# Mutating a nanobody against a DUF2249 domain-containing protein

Target, a DUF2249 domain-containing protein: MKNLSILRRNTVMSLPISEKKGGCGCGHHNETPTLDARDLSPAIRHGAILGAIGQLQSGSSMDLIAPHNPLPLLEQVYELFGASVEITYVSEDPWTLNFAKS

Starting nanobody (numbered sequentially, not by an antibody scheme): QVQLQESGGGLVQAGGSLRLSCAASGNIDDILRMGWYRQAPGKEREFVASISHDGSTKYADSVKGRFTISRDNAKNTVYLQMNSLKPEDTAVYYCAVRVIRRSSRSPVGEYWGQGTQVTVSS

Computed backbone of the complex, before any changes:
Amino acid sequence: MKNLSILRRNTVMSLPISEKKGGCGCGHHNETPTLDARDLSPAIRHGAILGAIGQLQSGSSMDLIAPHNPLPLLEQVYELFGASVEITYVSEDPWTLNFAKS
Amino acid sequence: QVQLQESGGGLVQAGGSLRLSCAASGNIDDILRMGWYRQAPGKEREFVASISHDGSTKYADSVKGRFTISRDNAKNTVYLQMNSLKPEDTAVYYCAVRVIRRSSRSPVGEYWGQGTQVTVSS
């Protein structure tokens, strides 16, 4: 996969992501990047999260921390990505989910 | 497991009404969306109506103004009120639900009922 579009990269770079280079089990940076959506304005929250998920390389994952169980988001992820993104609930206080791109 | 119990189909004269029901039960943590699809003989299954977790609704153009979808969150049940029925509405109607099962390996799942026949005669 080539570089993300300039628009996508700029959008993602404005997100409050704890960026660590974790490989798909083969990288030198083994911590999962985390997006804490509790700090995002509701007006941009869904778009920012979906953009981050869409950027994931095959074999990579990210964690999402959400203020609530993110049911509307999960429906959008299911519809947009289907089986290419595996969803896992990590914890419920705070609500933390993992999204893994296959 | 998630089970769907559909009811309310049958034979009705053109211009008549029917109300379909679909109750979801089993190991369900949350319901994301419930809806109805239909399939007439020799045709592909087509969308009829759906209602999301937040209550927002969508309808196929062919049923707008005649059909109303609603849900009872306490009973995990979706209803389809079908008014002003036409012979073209004759089909098997399928309930579909999209649910969350948080402990599942794949938490988001989609489940379908066995279908209920609606026949509209003139």

None of these binders was made or tested, so all structures and binding effects are predictions.

## Round 1: E110M

E110M reduced predicted target engagement relative to the starting design, which remained the reference. In the binder's CDR3, Glu110 only grazed target Tyr78, as did methionine. Elsewhere, binder Pro107 gained contact with target Thr88 and binder Leu32 lost target Glu75, small changes that did not clearly explain the drop.

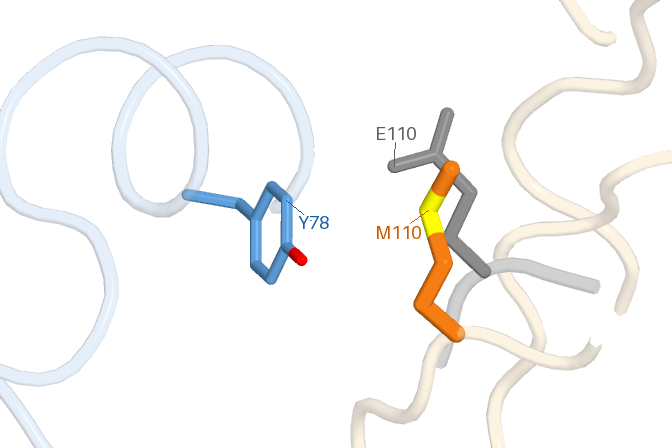
E110M beside target Tyr78, with the old side chain in gray, the new one in orange and the target in blue. The close-ups each come from a single predicted structure, whose polar contacts are dashed; the text follows the consensus of the predictions, so the two can differ.

## Round 2: D30S+L32W+R102Y

Following D30S+L32W+R102Y, predicted binding was severely impaired, and the binder could not be placed reliably. In the reference, CDR1 Asp30 hydrogen-bonded to target Asn69 and joined binder Leu32 against target Leu71. CDR3 Arg102 lay against target Tyr89 and Trp95 and formed a salt bridge with Glu92. Disturbing any of these could have caused the loss.

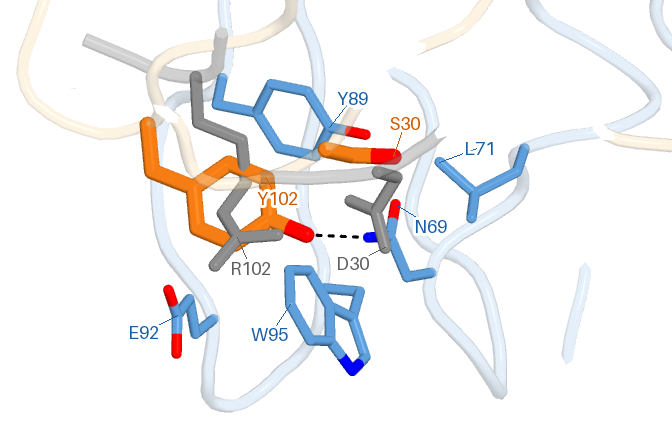
R102Y and D30S with target Asn69, Leu71, Tyr89, Glu92 and Trp95.

## Round 3: L32I+R98F

With L32I+R98F, modelled binding weakened. Binder Ile32 still touched target Glu75 but lost Leu71. In CDR3, Phe98 kept the arginine's contact with target Tyr78 but could not replace its salt bridges to Glu75 and Glu79 on the same helix. Either mutation may have been responsible.

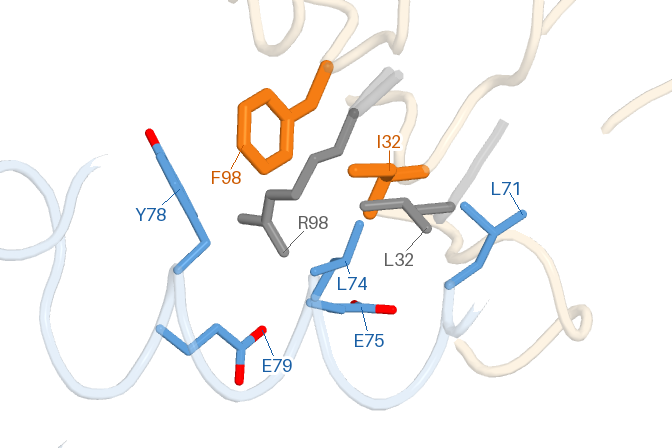
R98F and L32I with target Leu71, Glu75, Tyr78 and Glu79.

## Round 4: R105P+G109R

The sequence containing R105P+G109R was predicted to bind more tightly and became the reference. The contacts did not show why: before and after, binder position 105 only brushed target Glu86 and Ile87, and position 109 had no lasting partner. Proline may have stiffened CDR3, or the new arginine may have suited the acidic target surface from a distance.

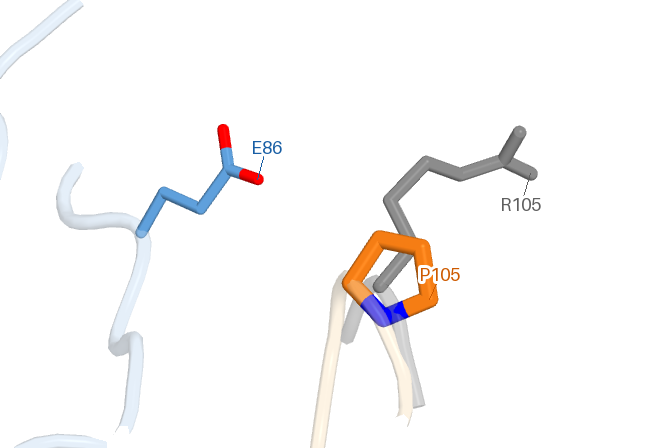
R105P near target Glu86.

## Round 5: L32N

Carrying L32N, the nanobody was predicted to be a much weaker binder than the reference. Binder Asn32 kept contact with target Glu75 but exchanged the leucine's packing against target Leu71 for a hydrogen bond to its backbone. That bond probably did not repay the cost of stripping water from an amide beside a hydrophobic side chain.

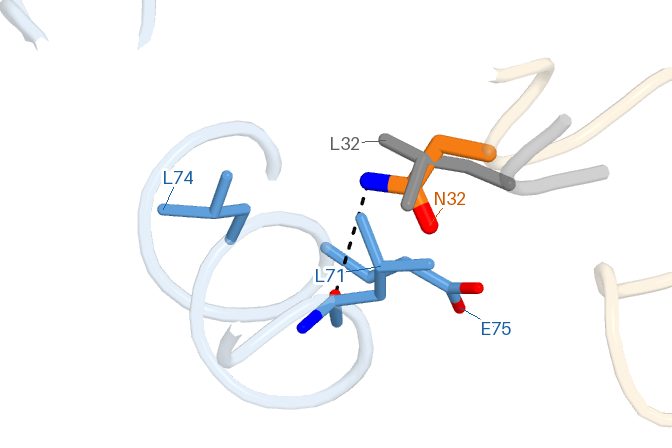
L32N with target Leu71, Leu74 and Glu75.

## Round 6: V108I

V108I improved computed target engagement and was carried forward. In CDR3, Val108 had rested on target Tyr78, whereas isoleucine also reached Leu74. Binder Glu110 gained a hydrogen bond to target Tyr78 as well. The extra carbon seemed to fill hydrophobic space along the helix while preserving valine's branched shape.

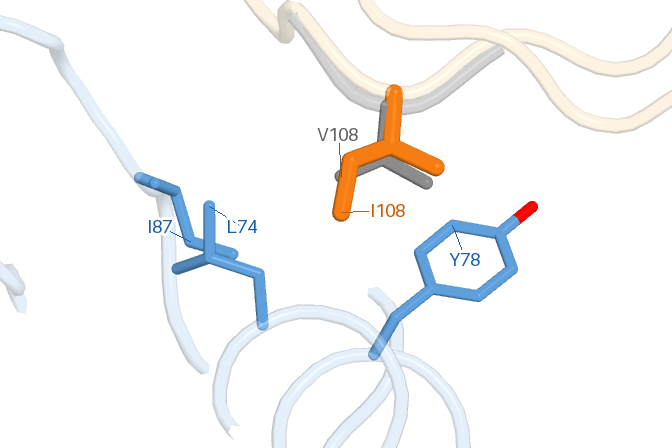
V108I with target Leu74, Tyr78 and Ile87.

## Round 7: D30Q+R33N

After D30Q+R33N, predicted binding fell sharply, and no dependable arrangement of the complex emerged. Binder Asp30 had engaged target Asn69 and Leu71, while Arg33, also in CDR1, had formed a salt bridge with target Glu75. A short, neutral asparagine could not supply that pairing, though its share of the damage was not isolated.

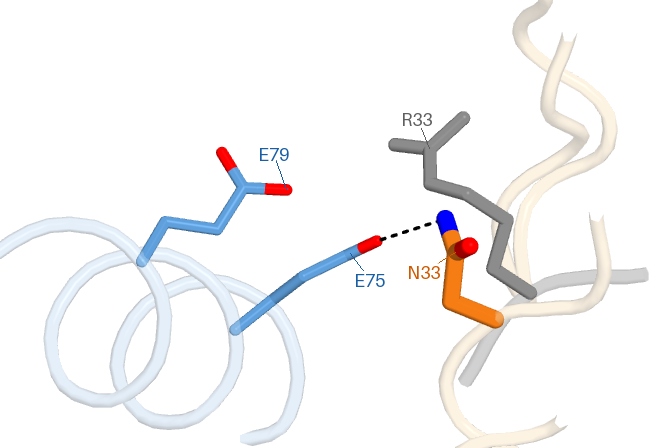
R33N with target Glu75 and Glu79.

## Round 8: R33L+P107F

With R33L+P107F, binding was predicted to weaken. Binder Leu33 lost the salt bridge to target Glu75, and Phe107 hardly reached target Ile87, where proline had sat against both Ile87 and Tyr89. The binder shifted, separating its Arg98 from target Glu79 and its Ile108 from target Leu74. New contacts between binder Ser106 and the target strand apparently did not compensate.

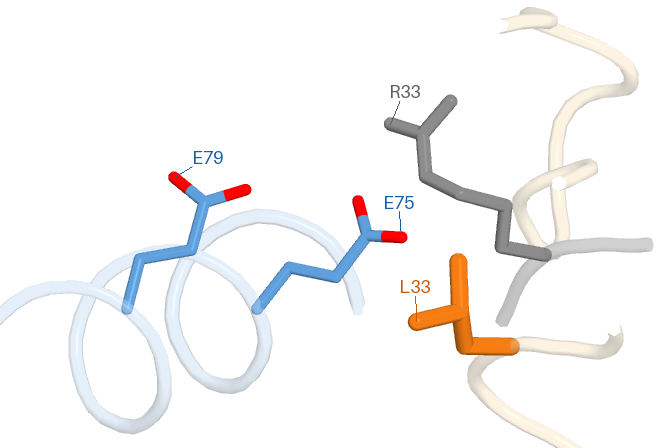
R33L with target Glu75 and Glu79.

## Round 9: I108W

The sequence containing I108W bound far more loosely in the model. Binder Trp108 touched target Tyr78 and Ile87 but gave up Leu74. Binder Arg98 also lost its salt bridge to target Glu75, and binder Glu110 let go of Tyr78. The indole was probably too bulky for a space that suited isoleucine.

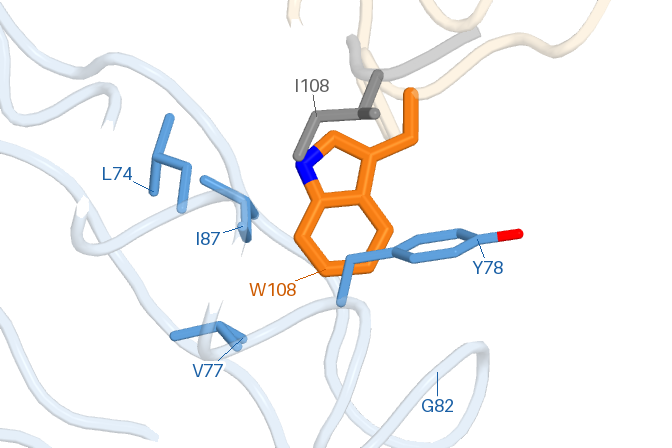
I108W with target Leu74, Val77, Tyr78, Gly82 and Ile87.

## Round 10: H53G+R98D

The binder with H53G+R98D underperformed the reference in predicted binding. Glycine removed the contacts of CDR2 His53 with target Leu71 and Pro72. Binder Asp98 lost the salt bridges to target Glu75 and Glu79, which its negative charge would tend to repel. The binder moved and its Arg33 picked up Glu79, perhaps cushioning the loss.

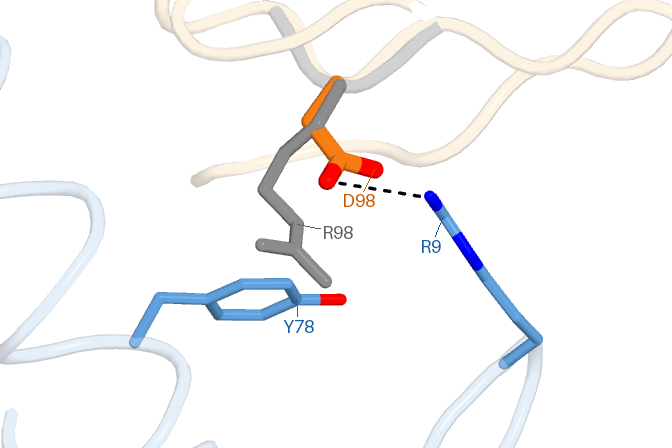
R98D with target Arg9 and Tyr78, the old binder superimposed on the new pose.

## Round 11: R33N+S52I+S106R

Carrying R33N+S52I+S106R, the nanobody was expected to bind much more weakly. Binder Asn33 offered target Glu75 a hydrogen bond in place of a salt bridge, and CDR2 Ile52 pressed a nonpolar group against that same acid. Binder Arg106 found no stable partner. The binder also repositioned, breaking the link from its Arg98 to target Glu79. Poorer charge pairing along the helix was a plausible cause.

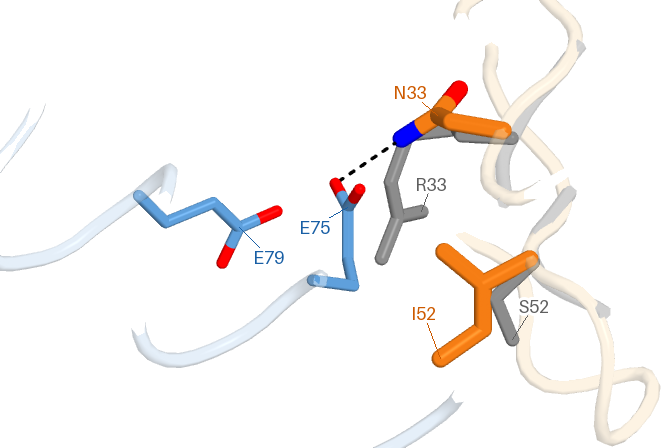
R33N and S52I with target Glu75 and Glu79, the old binder overlaid on the new pose.

## Round 12: D30G+I108M

D30G+I108M greatly reduced predicted engagement and left the binder's placement uncertain. Glycine removed the side chain that had met target Asn69 and Leu71, while flexible methionine replaced the isoleucine fitted against target Leu74 and Tyr78. Their effects could not be separated.

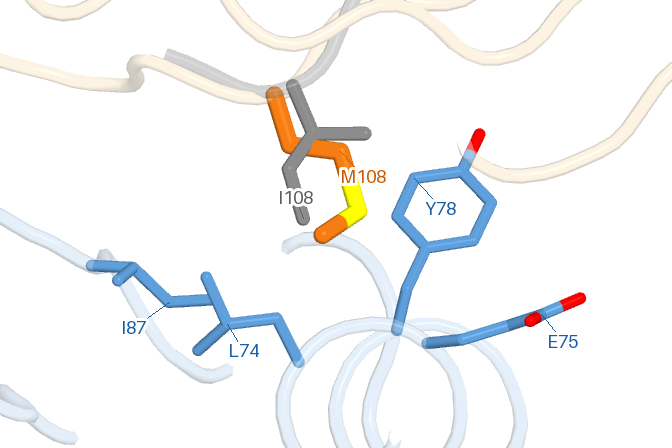
I108M with target Leu74, Glu75, Tyr78 and Ile87.

## Round 13: R33L+I100P

Following R33L+I100P, computed binding was badly impaired, with no trustworthy structure to inspect. Leucine again removed the binder charge facing target Glu75. Proline replaced CDR3 Ile100, which had leaned on target Tyr89, and may also have distorted the loop's backbone.

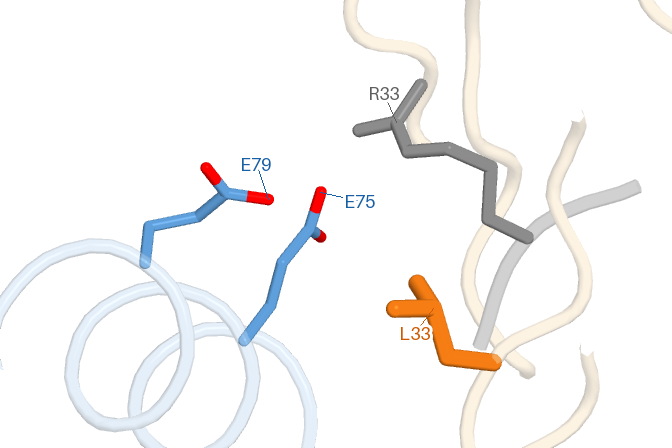
R33L near target Glu75 and Glu79.

## Round 14: R98V

With R98V, predicted binding weakened greatly. Binder Val98 still touched target Tyr78, but the salt bridges to Glu75 and Glu79 were gone. The binder shifted and its Glu110 lost Tyr78. Binder Arg33 and Ser52 formed new links to the target glutamates without rescuing the design. As a lone mutation, this was the clearest evidence for the value of Arg98.

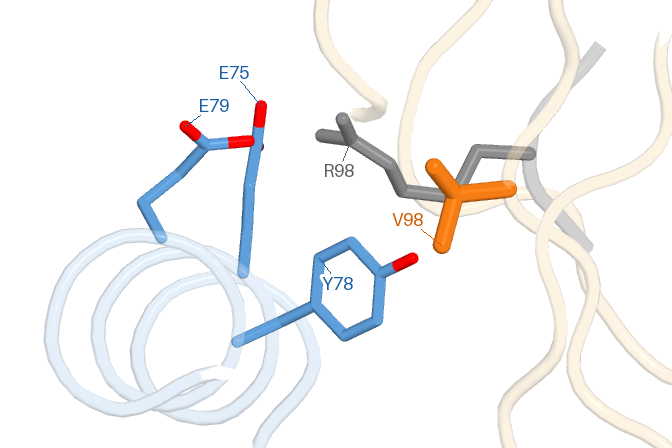
R98V with target Glu75, Tyr78 and Glu79.

## Round 15: R101Q+S106N+P107A

The sequence containing R101Q+S106N+P107A was predicted to bind more tightly and became the reference. Binder position 101 stayed out of steady contact, while Asn106 settled against target Glu86. Binder Ala107 kept contact with target Tyr89 and formed a backbone-to-backbone hydrogen bond with Ile87. Nearby, the backbone of binder Pro105 bonded to target Thr88, and binder Ile108 reached Ile87.

Unlike proline, alanine has a backbone NH to donate, which may have let CDR3 pair with the target strand. Still, no mutation here was tried alone.

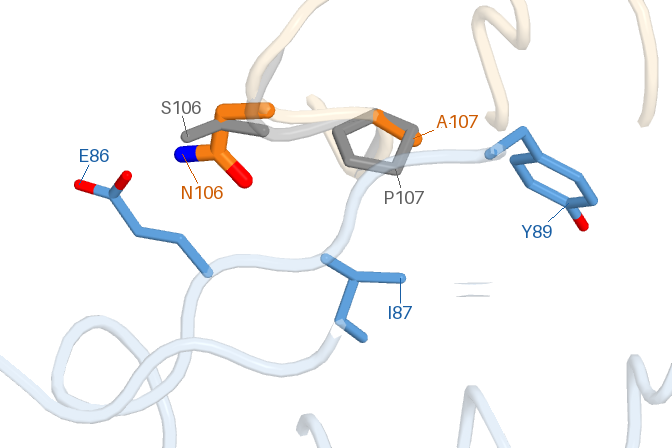
P107A and S106N with target Glu86, Ile87 and Tyr89, the old binder superimposed on the new pose.

## Round 16: R98M+R102F

The binder with R98M+R102F fell far short of the reference in computed binding. Its Met98 stayed against target Tyr78, and its Phe102 against target Tyr89 and Trp95, but their salt bridges to Glu75, Glu79 and Glu92 disappeared. Binder Asp30 also lost its hydrogen bond to target Asn69. Nonpolar contact seemed to replace only part of what the arginines did.

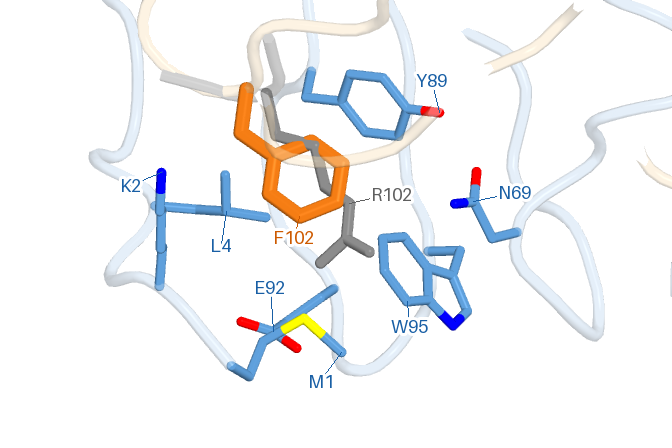
R102F with target residues including Asn69, Tyr89, Glu92 and Trp95.

## Round 17: S52H+R98K

Carrying S52H+R98K, the nanobody was predicted to be a far weaker binder. Its His52, like serine, only skimmed target Glu75. Its Lys98 touched target Tyr78 but formed no salt bridge despite keeping the charge, and binder Glu110 lost Tyr78. Arginine's reach and broad guanidinium group probably mattered, although the histidine may have contributed.

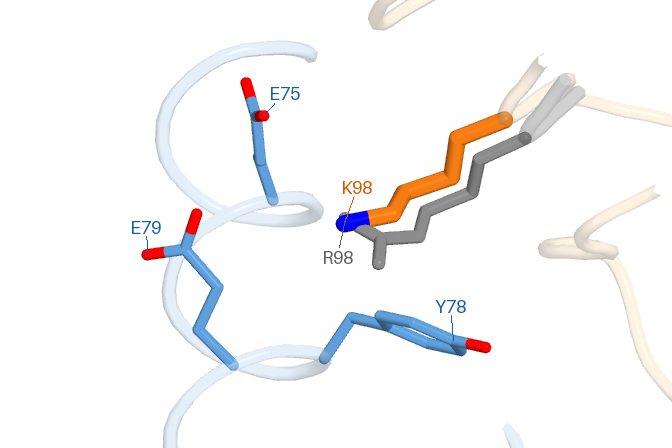
R98K with target Glu75, Tyr78 and Glu79.

## Round 18: R33K+N106S

R33K+N106S left predicted engagement comparable to the reference and was not carried forward. Binder Lys33 formed salt bridges with target Glu75 and Glu79, where arginine had paired with Glu75 alone. Binder Ser106 kept the contact with target Glu86. Position 33 thus appeared to accept either positive side chain.

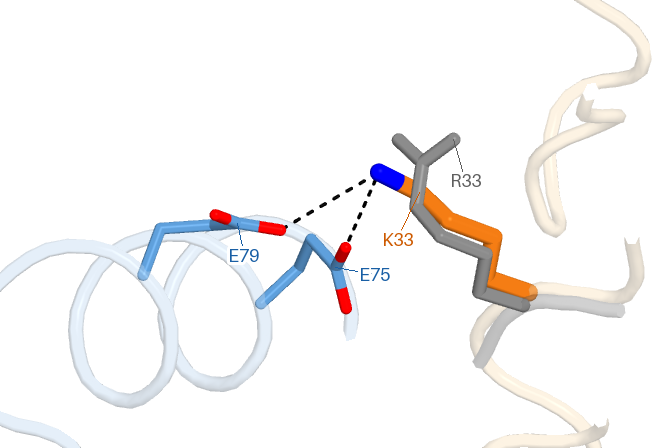
R33K with target Glu75 and Glu79.

## The final design

The best design came from round 15 and carried R101Q+R105P+S106N+P107A+V108I+G109R, all in CDR3. It was predicted to bind far better than the start, with a confidently modelled interface.

Final sequence: QVQLQESGGGLVQAGGSLRLSCAASGNIDDILRMGWYRQAPGKEREFVASISHDGSTKYADSVKGRFTISRDNAKNTVYLQMNSLKPEDTAVYYCAVRVIQRSSPNAIREYWGQGTQVTVSS

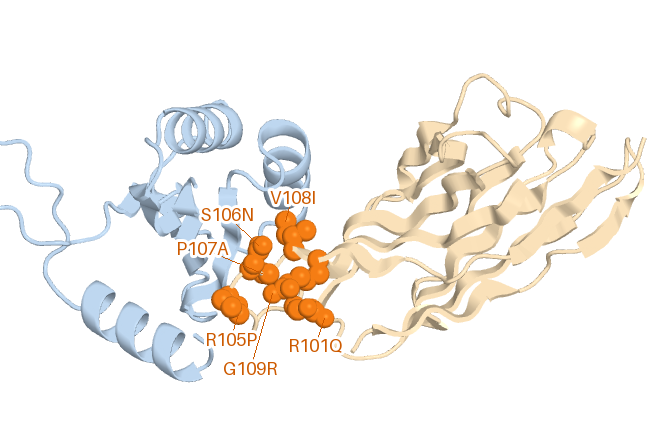
The final complex, with the target in pale blue, the binder in pale orange and side chains that differ from the start as orange spheres.

## What this target wants from a binder

The predictions favored positive charge against the target's acidic helix. Arginine at binder position 98 bridged to target Glu75 and Glu79, supported by arginine or lysine at 33. Binder Arg102 similarly combined charge pairing with aromatic contact at target Glu92, Tyr89 and Trp95, though it was never changed alone.

Hydrophobic contacts favored moderate size: binder Leu32 against target Leu71, and binder Ile108 among target Leu74, Tyr78 and Ile87. Along the target strand, the preferred CDR3 had Pro105 and Ala107 making backbone hydrogen bonds, with a small polar residue between them. Binder Glu110, which bonded to target Tyr78, was worth keeping. So were binder Asp30, His53 and Ile100, on the weaker evidence of combined mutations.

The predictions argued against replacing binder Arg98, neutralizing position 33, putting a polar amide at 32 or forcing a large aromatic into 108.